The target was a DUF86 domain-containing protein from Anaerolineae. Its binding site was a largely helical surface, with a hydrophobic patch bordered by polar side chains and loops.

Target sequence: MRSEAQYLIDMVEAADAVARFLDGIERDAFLQDELRQSAVIQKIGVIGEAAGKISPELRGRYPDVSWSKIVGMRNLLVHGYFSIKETIVWTTATQSVPQLRTRISKILVQEFGIKL

The starting design was a helical minibinder of 93 residues: SEKEKREKFKEKVEKLIQEIFEADDDAEANKALKKNPDLKEILDELEEKLEEKSGKFSKDEVKEMKSLIKDIKKGDDDDAQLAFFEVIVFVLN

Structure prediction before any mutation:
Amino acid sequence: MRSEAQYLIDMVEAADAVARFLDGIERDAFLQDELRQSAVIQKIGVIGEAAGKISPELRGRYPDVSWSKIVGMRNLLVHGYFSIKETIVWTTATQSVPQLRTRISKILVQEFGIKL
Amino acid sequence: SEKEKREKFKEKVEKLIQEIFEADDDAEANKALKKNPDLKEILDELEEKLEEKSGKFSKDEVKEMKSLIKDIKKGDDDDAQLAFFEVIVFVLN
Repeated sequence: MRSEAQYLIDMVEAADAVARFLDGIERDAFLQDELRQSAVIQKIGVIGEAAGKISPELRGRYPDVSWSKIVGMRNLLVHGYFSIKETIVWTTATQSVPQLRTRISKILVQEFGIKL
Repeated sequence: SEKEKREKFKEKVEKLIQEIFEADDDAEANKALKKNPDLKEILDELEEKLEEKSGKFSKDEVKEMKSLIKDIKKGDDDDAQLAFFEVIVFVLN
């Protein structure tokens, strides 16, 4: 059974991967790069899945984290009924994911004494 | 046509999803959901589709989805966007 701390670590590591995939990449280039889009989407899926495993109690202690948005993105990606526009993927990856990374790393220190 | 109505419905739902994800945080996302002029029509259509498909699901699942739709319509749930995502995935998938 995977610990709650490990789910938070998975989120940070996936967020760091997104940052690496987008380093030096402009928006218009991303929108034309199907391979990079796929890689970023996979990592957003990892982040959302891990976020969904975090207890309601812990999520409730950190309401400044956009838990619902990131879990919702993964749910929509997995089910495939809606074409998620690459502009939404770009916004999520460049705005939500970095904010999430910062806040999750603080949770790891505060709740578990883990510094990444 | 029915095809045309389904495509317009899908476009309305996709636009609302985009507005939710473009919001800065969960509070703004819930506001964007509540302010969307198509929300009532979307929820009515989802409820209709849920009824059409109800035989495919357990009674408890249908009851839960109806409760989520009701809560979204009332607008007093801080997690309205998550409830919305759950309903659209359940009903349209």

Every structure and every effect on binding described here was computed, not measured.

At the start, binder I17 and F21 in helix 1 and binder F85 and I88 in helix 5 gathered around target L76. Binder D26, in helix 2, lay against target S66. Each variant was made from the best design so far, the incumbent, and compared with it. Mutations always refer to the binder, and because they came in threes, any explanation that singles one out is an inference.

The predicted effect of Q18E, F21M and V89I on binding, judged against the starting design, was an improvement. Binder F21 had touched target K69, M73, L76 and I88. Methionine kept the first two, reached target T92 and added a backbone hydrogen bond to target S96, suggesting that a flexible hydrophobic chain suited this spot. Binder E18 gained a hydrogen bond to target T91, and the larger I89 extended from target H79 to N75 and L76, although binder N93 lost its hold on H79. This variant became the incumbent.

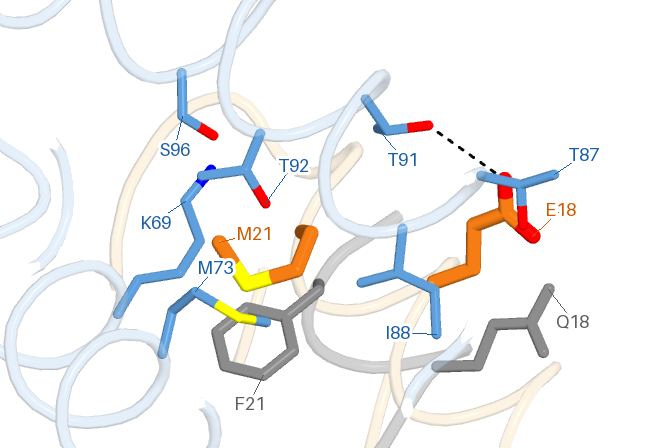
F21M and Q18E near target K69, M73, T91 and T92, with old side chains in gray, new ones in orange and target residues in blue. In every panel, a dashed line is a polar contact in that particular model; the text follows the consensus of the predictions, so the two can differ.

With E14P, I17Q and D26S, predicted affinity fell far below the incumbent's, and the binder could not be placed reliably. Binder D26 had hydrogen-bonded to the backbone of target W67, S68 and K69. A carboxylate suits the exposed amides at the start of a helix, and serine probably replaced it poorly. Proline may also have distorted helix 1, while glutamine made a hydrophobic contact polar.

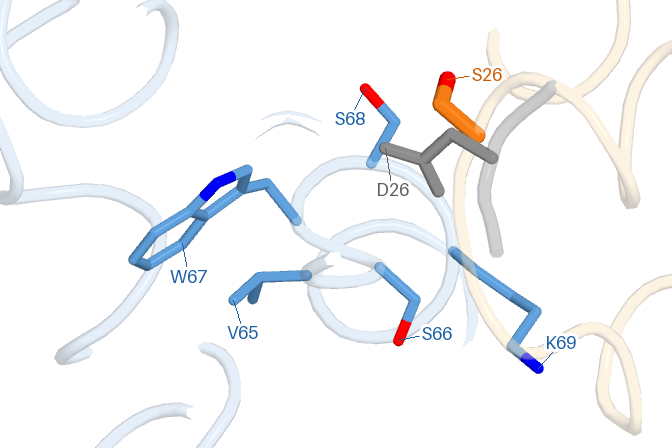
D26S, overlaid on the earlier design's pose, near target S66, W67, S68 and K69.

All told, the I17L, M21E and I89V variant was predicted to bind far more weakly. No dependable complex emerged. Glutamate brought a charge to where methionine had rested against target M73, and the other mutations reshaped or shortened side chains touching target L76, plausibly loosening the hydrophobic center.

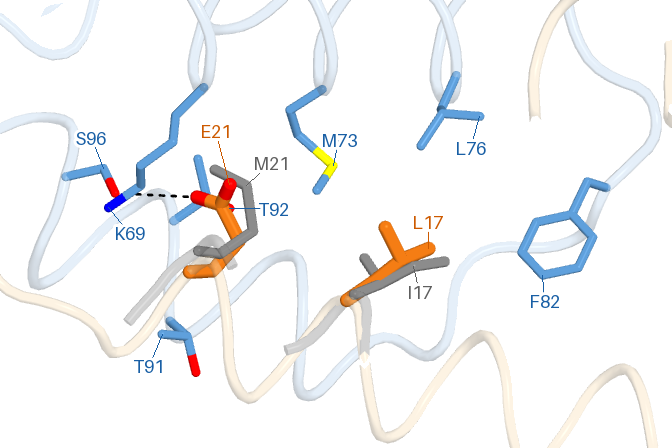
M21E and I17L near target K69, M73, L76 and T92.

The combination E18D, L82R and N93G was computed to be unfavorable for binding. Binder D18 preserved glutamate's contacts with target I88 and T91, and binder positions 82 and 93 only grazed the target before and after. The contacts did not explain the loss.

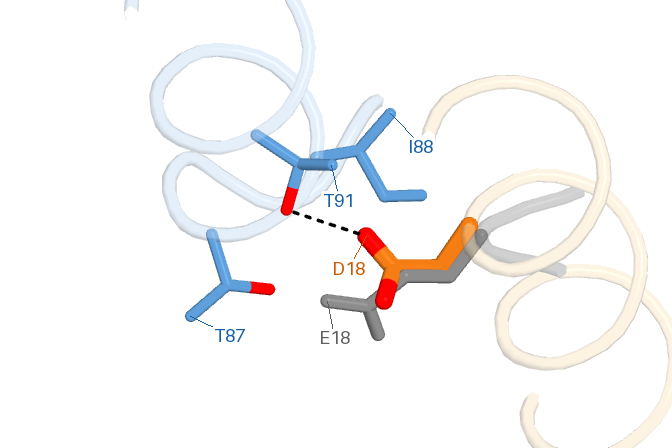
E18D near target T87, I88 and T91.

The effect of D25T, D26H and F85L on modelled binding was a large reduction, with no trustworthy placement. Binder D25 had touched target D64, and binder F85 had covered target G72, M73 and L76. Glycine leaves room on a helix for a broad ring, which leucine may have failed to fill. Histidine also removed the carboxylate that had met the target's backbone.

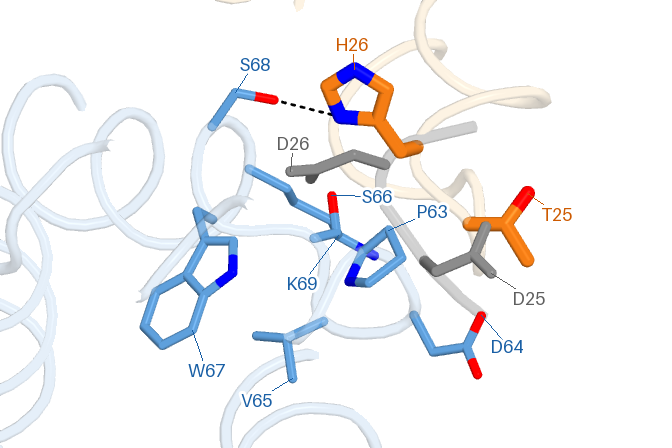
D26H and D25T beside the target stretch from P63 to K69.

With E14N, D25N and L46F, predicted affinity improved over the incumbent. Binder N14 kept glutamate's contacts with target K85 and I88 and added hydrogen bonds to target Y81 and the backbone of S83, perhaps because an amide can both donate and accept. Binder N25 stayed against target D64, possibly easing charge repulsion, while binder F46 made no lasting contact. Elsewhere, binder D24 gained a salt bridge to target R103, and packing shifted from target F82 toward Y81. All three mutations were carried forward.

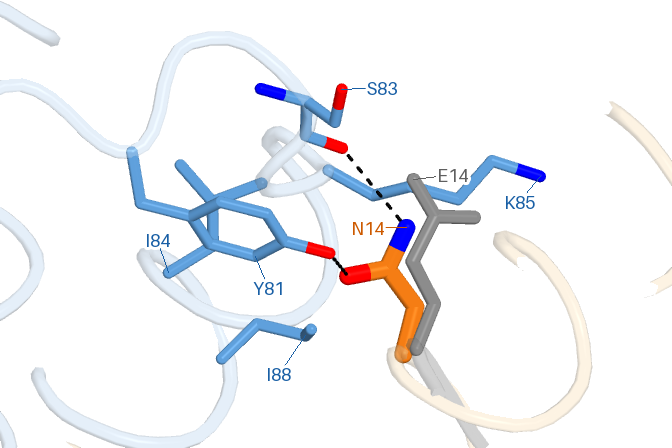
E14N near target Y81, S83, K85 and I88.

Overall, the K10R, D24N and D26L variant was expected to bind much more weakly. Its position on the target was uncertain. Binder K10 had been peripheral, so the aspartates offered the likelier explanation: neutral N24 could not form a salt bridge with target R103, and the L26 side chain could not accept hydrogen bonds from the target's backbone.

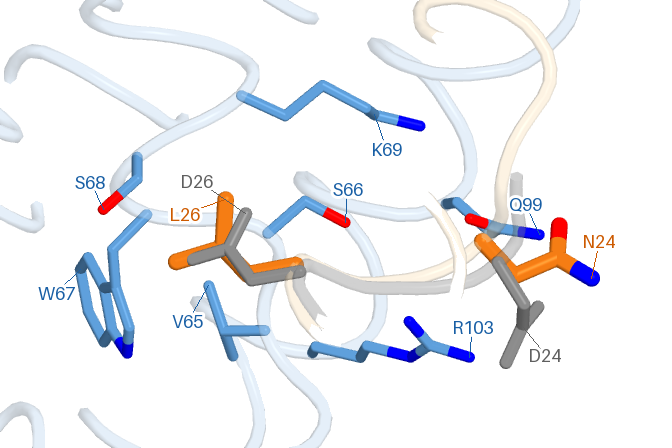
D26L and D24N, overlaid on the earlier design's pose, near target W67, S68, Q99 and R103.

The set N14T, I20Q and D24W was predicted to be strongly unfavorable. Binder T14 touched target I84 and I88 but lacked asparagine's hydrogen bonds, and binder Q20 largely gave up isoleucine's contact with target K69. Binder W24 leaned on target Q99 without aspartate's bonds to S66, Q99 and R103. Bulk apparently could not substitute for these polar links.

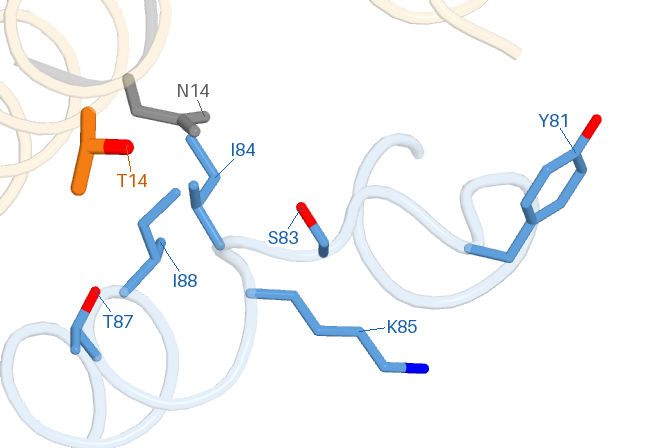
N14T near target Y81, S83, I84 and I88.

The computed effect of N30T, I72L and V87L on binding was about neutral. None of these positions held a persistent contact with the target before or after mutation, which fitted the result. The incumbent stayed.

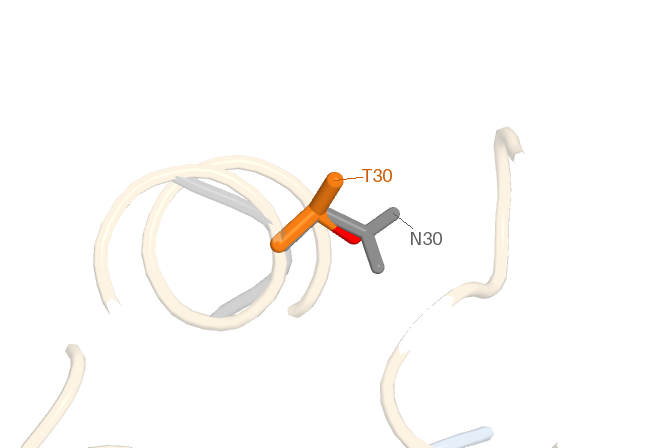
N30T, with no target residue close enough to be drawn.

For N14S, L92M and N93Y, predicted affinity was greatly diminished. Binder S14 retained only a contact with target K85, perhaps being too short to reach asparagine's hydrogen-bond partners. Target Y81 also lost its packing with binder positions 17, 88 and 92. Binder Y93 traded hydrogen bonds to the backbone of target H79 and G80 for one to target S83, which evidently did not compensate.

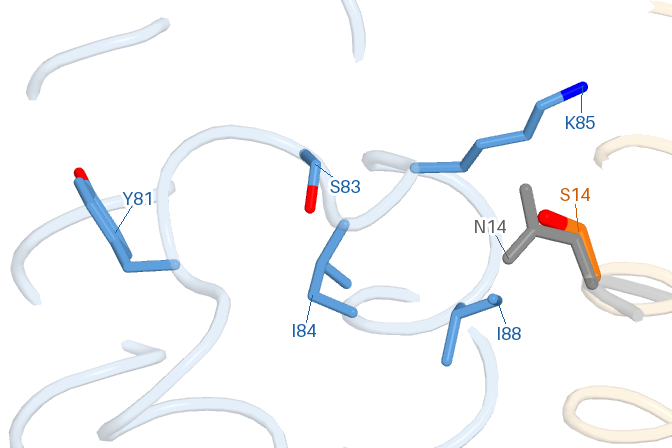
N14S near target Y81, S83 and K85.

Taken as a whole, the N14E, M21L and N25D variant bound far more weakly in the prediction, and no reliable arrangement was found. Two mutations undid earlier changes, removing the amide bonded to target Y81 and S83 and restoring a negative charge beside target D64. Branched leucine may also have fitted less well than methionine among target K69, M73 and T92.

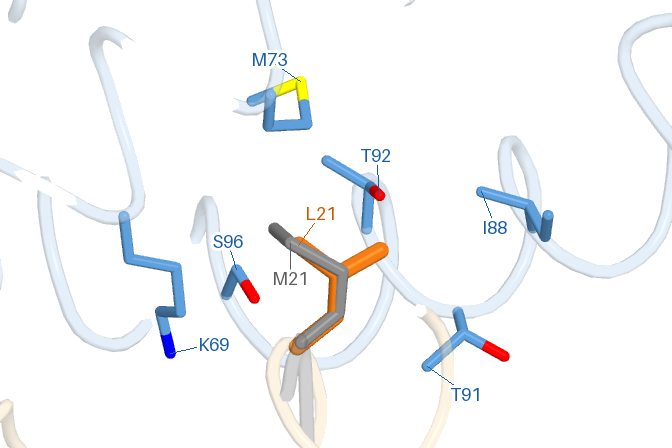
M21L near target K69, M73, T92 and S96.

Together, V13S, D24E and L82I were highly unfavorable for modelled binding, leaving the complex poorly defined. Binder V13 had only brushed target Y81, and binder L82 had touched target V71. Glutamate preserved the charge of binder D24, but its extra length may have misaligned the bonds to target Q99 and R103.

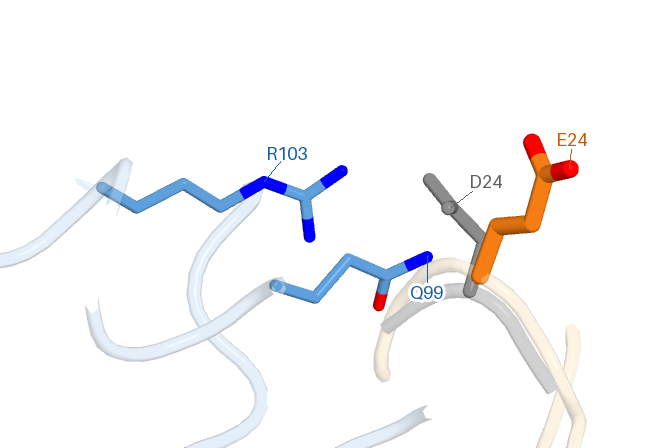
D24E, overlaid on the earlier design's pose, near target Q99 and R103.

The expected effect of V13L, I17A and M21Y was a steep reduction in binding. No convincing pose remained to inspect. Alanine removed most of the side chain that had met target L76, Y81 and I88, while tyrosine put a rigid ring where methionine had lain against target M73. The interface may have been underfilled in one place and crowded in the next.

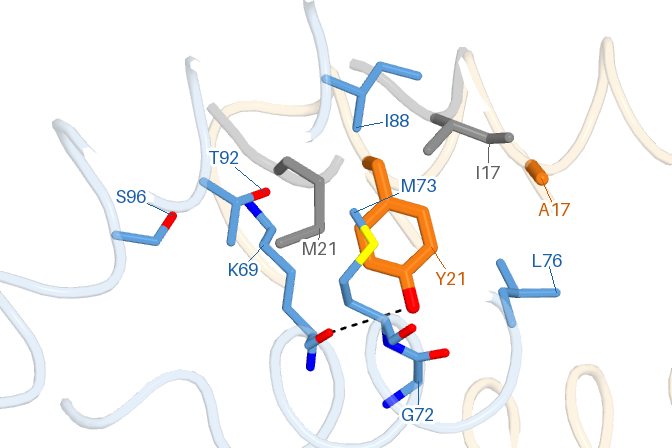
M21Y and I17A near target M73, L76, I88 and T92.

With E22D, A23L and N25L, computed affinity was diminished relative to the incumbent. Binder D22 touched target T91, and binder L23 kept alanine's backbone hydrogen bond to target K69. However, binder L25 left target D64, and nearby hydrogen bonds disappeared, from binder M21 to target K69 and from binder D24 to target Q99 and R103. The loop probably sat less well as a whole.

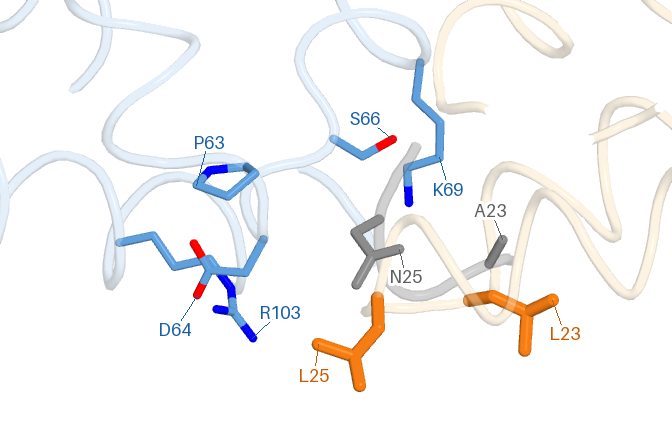
N25L and A23L near target D64, K69 and R103.

All told, the E22Y, L82Q and F85Q variant was predicted to bind much more weakly, and its placement was unresolved. Binder E22 had been marginal, whereas binder L82 and F85 had covered target V71, G72, M73 and L76. Polar glutamines were presumably poor partners for this nonpolar surface.

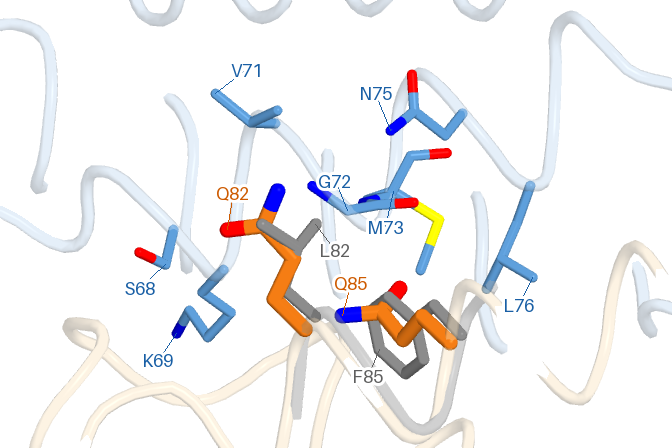
F85Q and L82Q, overlaid on the earlier design's pose, near target V71, G72, M73 and L76.

The combination N14E, I17L and M21E was computed to be very unfavorable. Binder E14 lost the hydrogen bonds to target Y81 and S83, and binder L17 kept target L76 and I88 but lost Y81. Binder E21 did hydrogen-bond to target T92 and S96, yet that may not have repaid the cost of taking a charge out of water beside target M73.

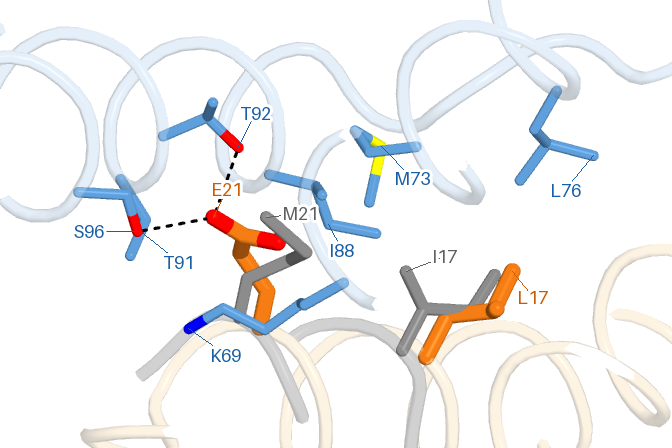
M21E and I17L near target M73, L76, T92 and S96.

Judged against the incumbent, the predicted effect of A23P, D26P and I89Q was a large reduction in binding. The binder found no clear position. Binder A23 had bonded through its backbone to target K69, and binder D26 to the target's backbone. Prolines may have distorted this segment as well as removing the carboxylate, while glutamine replaced a hydrophobic contact with target N75, L76 and H79.

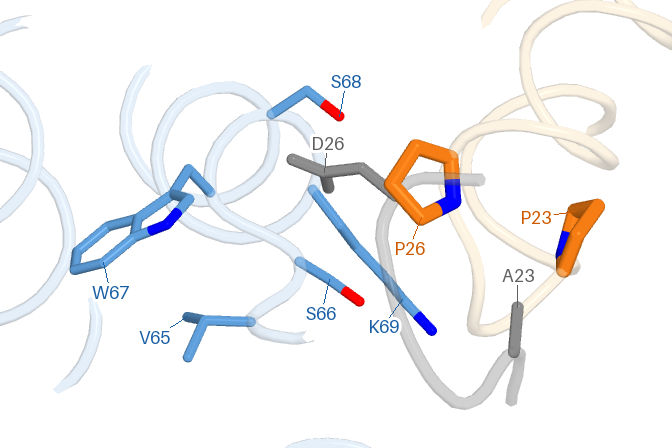
D26P and A23P near target S66, W67, S68 and K69.

For K10R, M21F and D24E, expected affinity dropped sharply. Binder R10 remained peripheral. Binder F21 spread onto target G72, L76 and I88 but gave up T92 and S96, and binder N14 lost its bond to target S83. Binder E24 made none of aspartate's bonds to target S66, Q99 and R103, suggesting that the same charge was insufficient without the same reach.

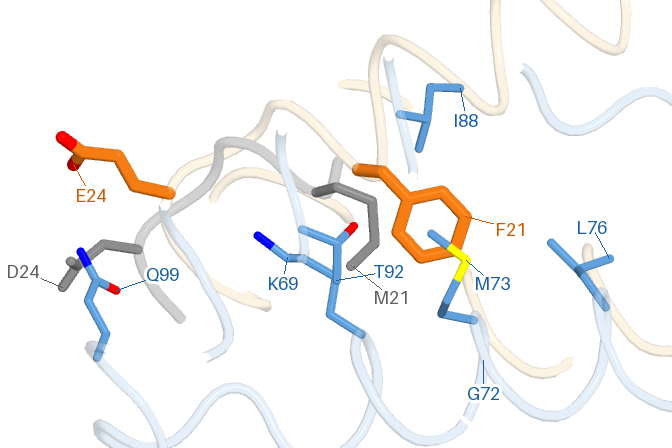
M21F and D24E near target K69, M73, L76 and Q99.

Overall, the E19K, E22T and Q81L variant was predicted to bind more strongly. Binder Q81 had only skimmed target S68, whereas leucine settled against it, as did neighboring binder L82. Binder K19 had no stable contact, and binder T22 stayed at the fringe near target T91 and Q95. Closer packing at target S68 was a plausible cause, although binder F85 lost contact with target M73. This variant became the incumbent.

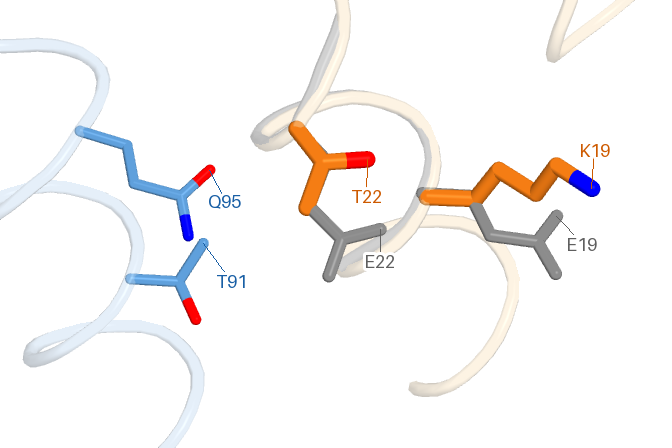
E22T and E19K, with target T91 and Q95.

That design was the best overall, carrying E14N, Q18E, E19K, F21M, E22T, D25N, L46F, Q81L and V89I. It was predicted to bind far better than the start, and its interface was modelled with confidence.

Final sequence: SEKEKREKFKEKVNKLIEKIMTADNDAEANKALKKNPDLKEILDEFEEKLEEKSGKFSKDEVKEMKSLIKDIKKGDDDDALLAFFEVIIFVLN

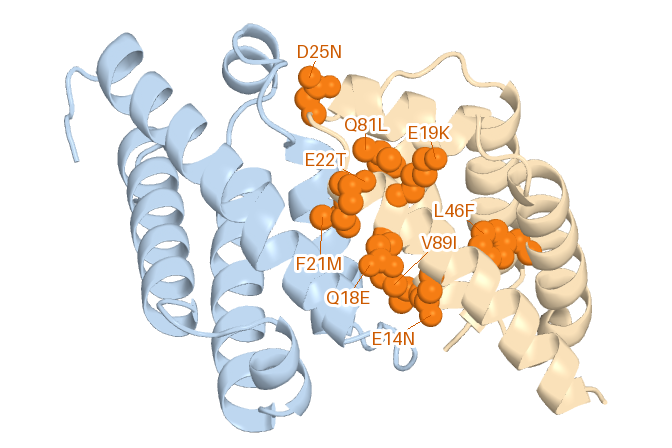
The whole final complex, with the target in pale blue, the binder in pale orange and side chains that differ from the start as orange spheres.

Against this target, the predictions favored a hydrophobic center flanked by closely fitted polar groups. In the center, they favored binder I17 against target L76 and I88, flexible M21 against target K69, M73 and T92, and aromatic F85 over target G72 and L76. Aliphatic side chains at binder positions 81, 82, 88, 89 and 92 extended this cover from target S68 to Y81. On one flank, they favored the binder's N14 amide for target Y81 and S83. On the other, they favored short carboxylates, binder D24 for target Q99 and R103 and binder D26 for the backbone of target W67 to K69, with neutral binder N25 between them.

The predictions disfavored variants that replaced either aspartate, even with glutamate at binder position 24, or that exchanged binder N14 for serine, threonine or glutamate. They also disfavored variants that made the center polar, shrank or reshaped its side chains, or introduced proline at the interface. Since no mutation was tried alone, these preferences were best supported where several variants agreed, notably at binder positions 14, 17, 21, 24 and 26.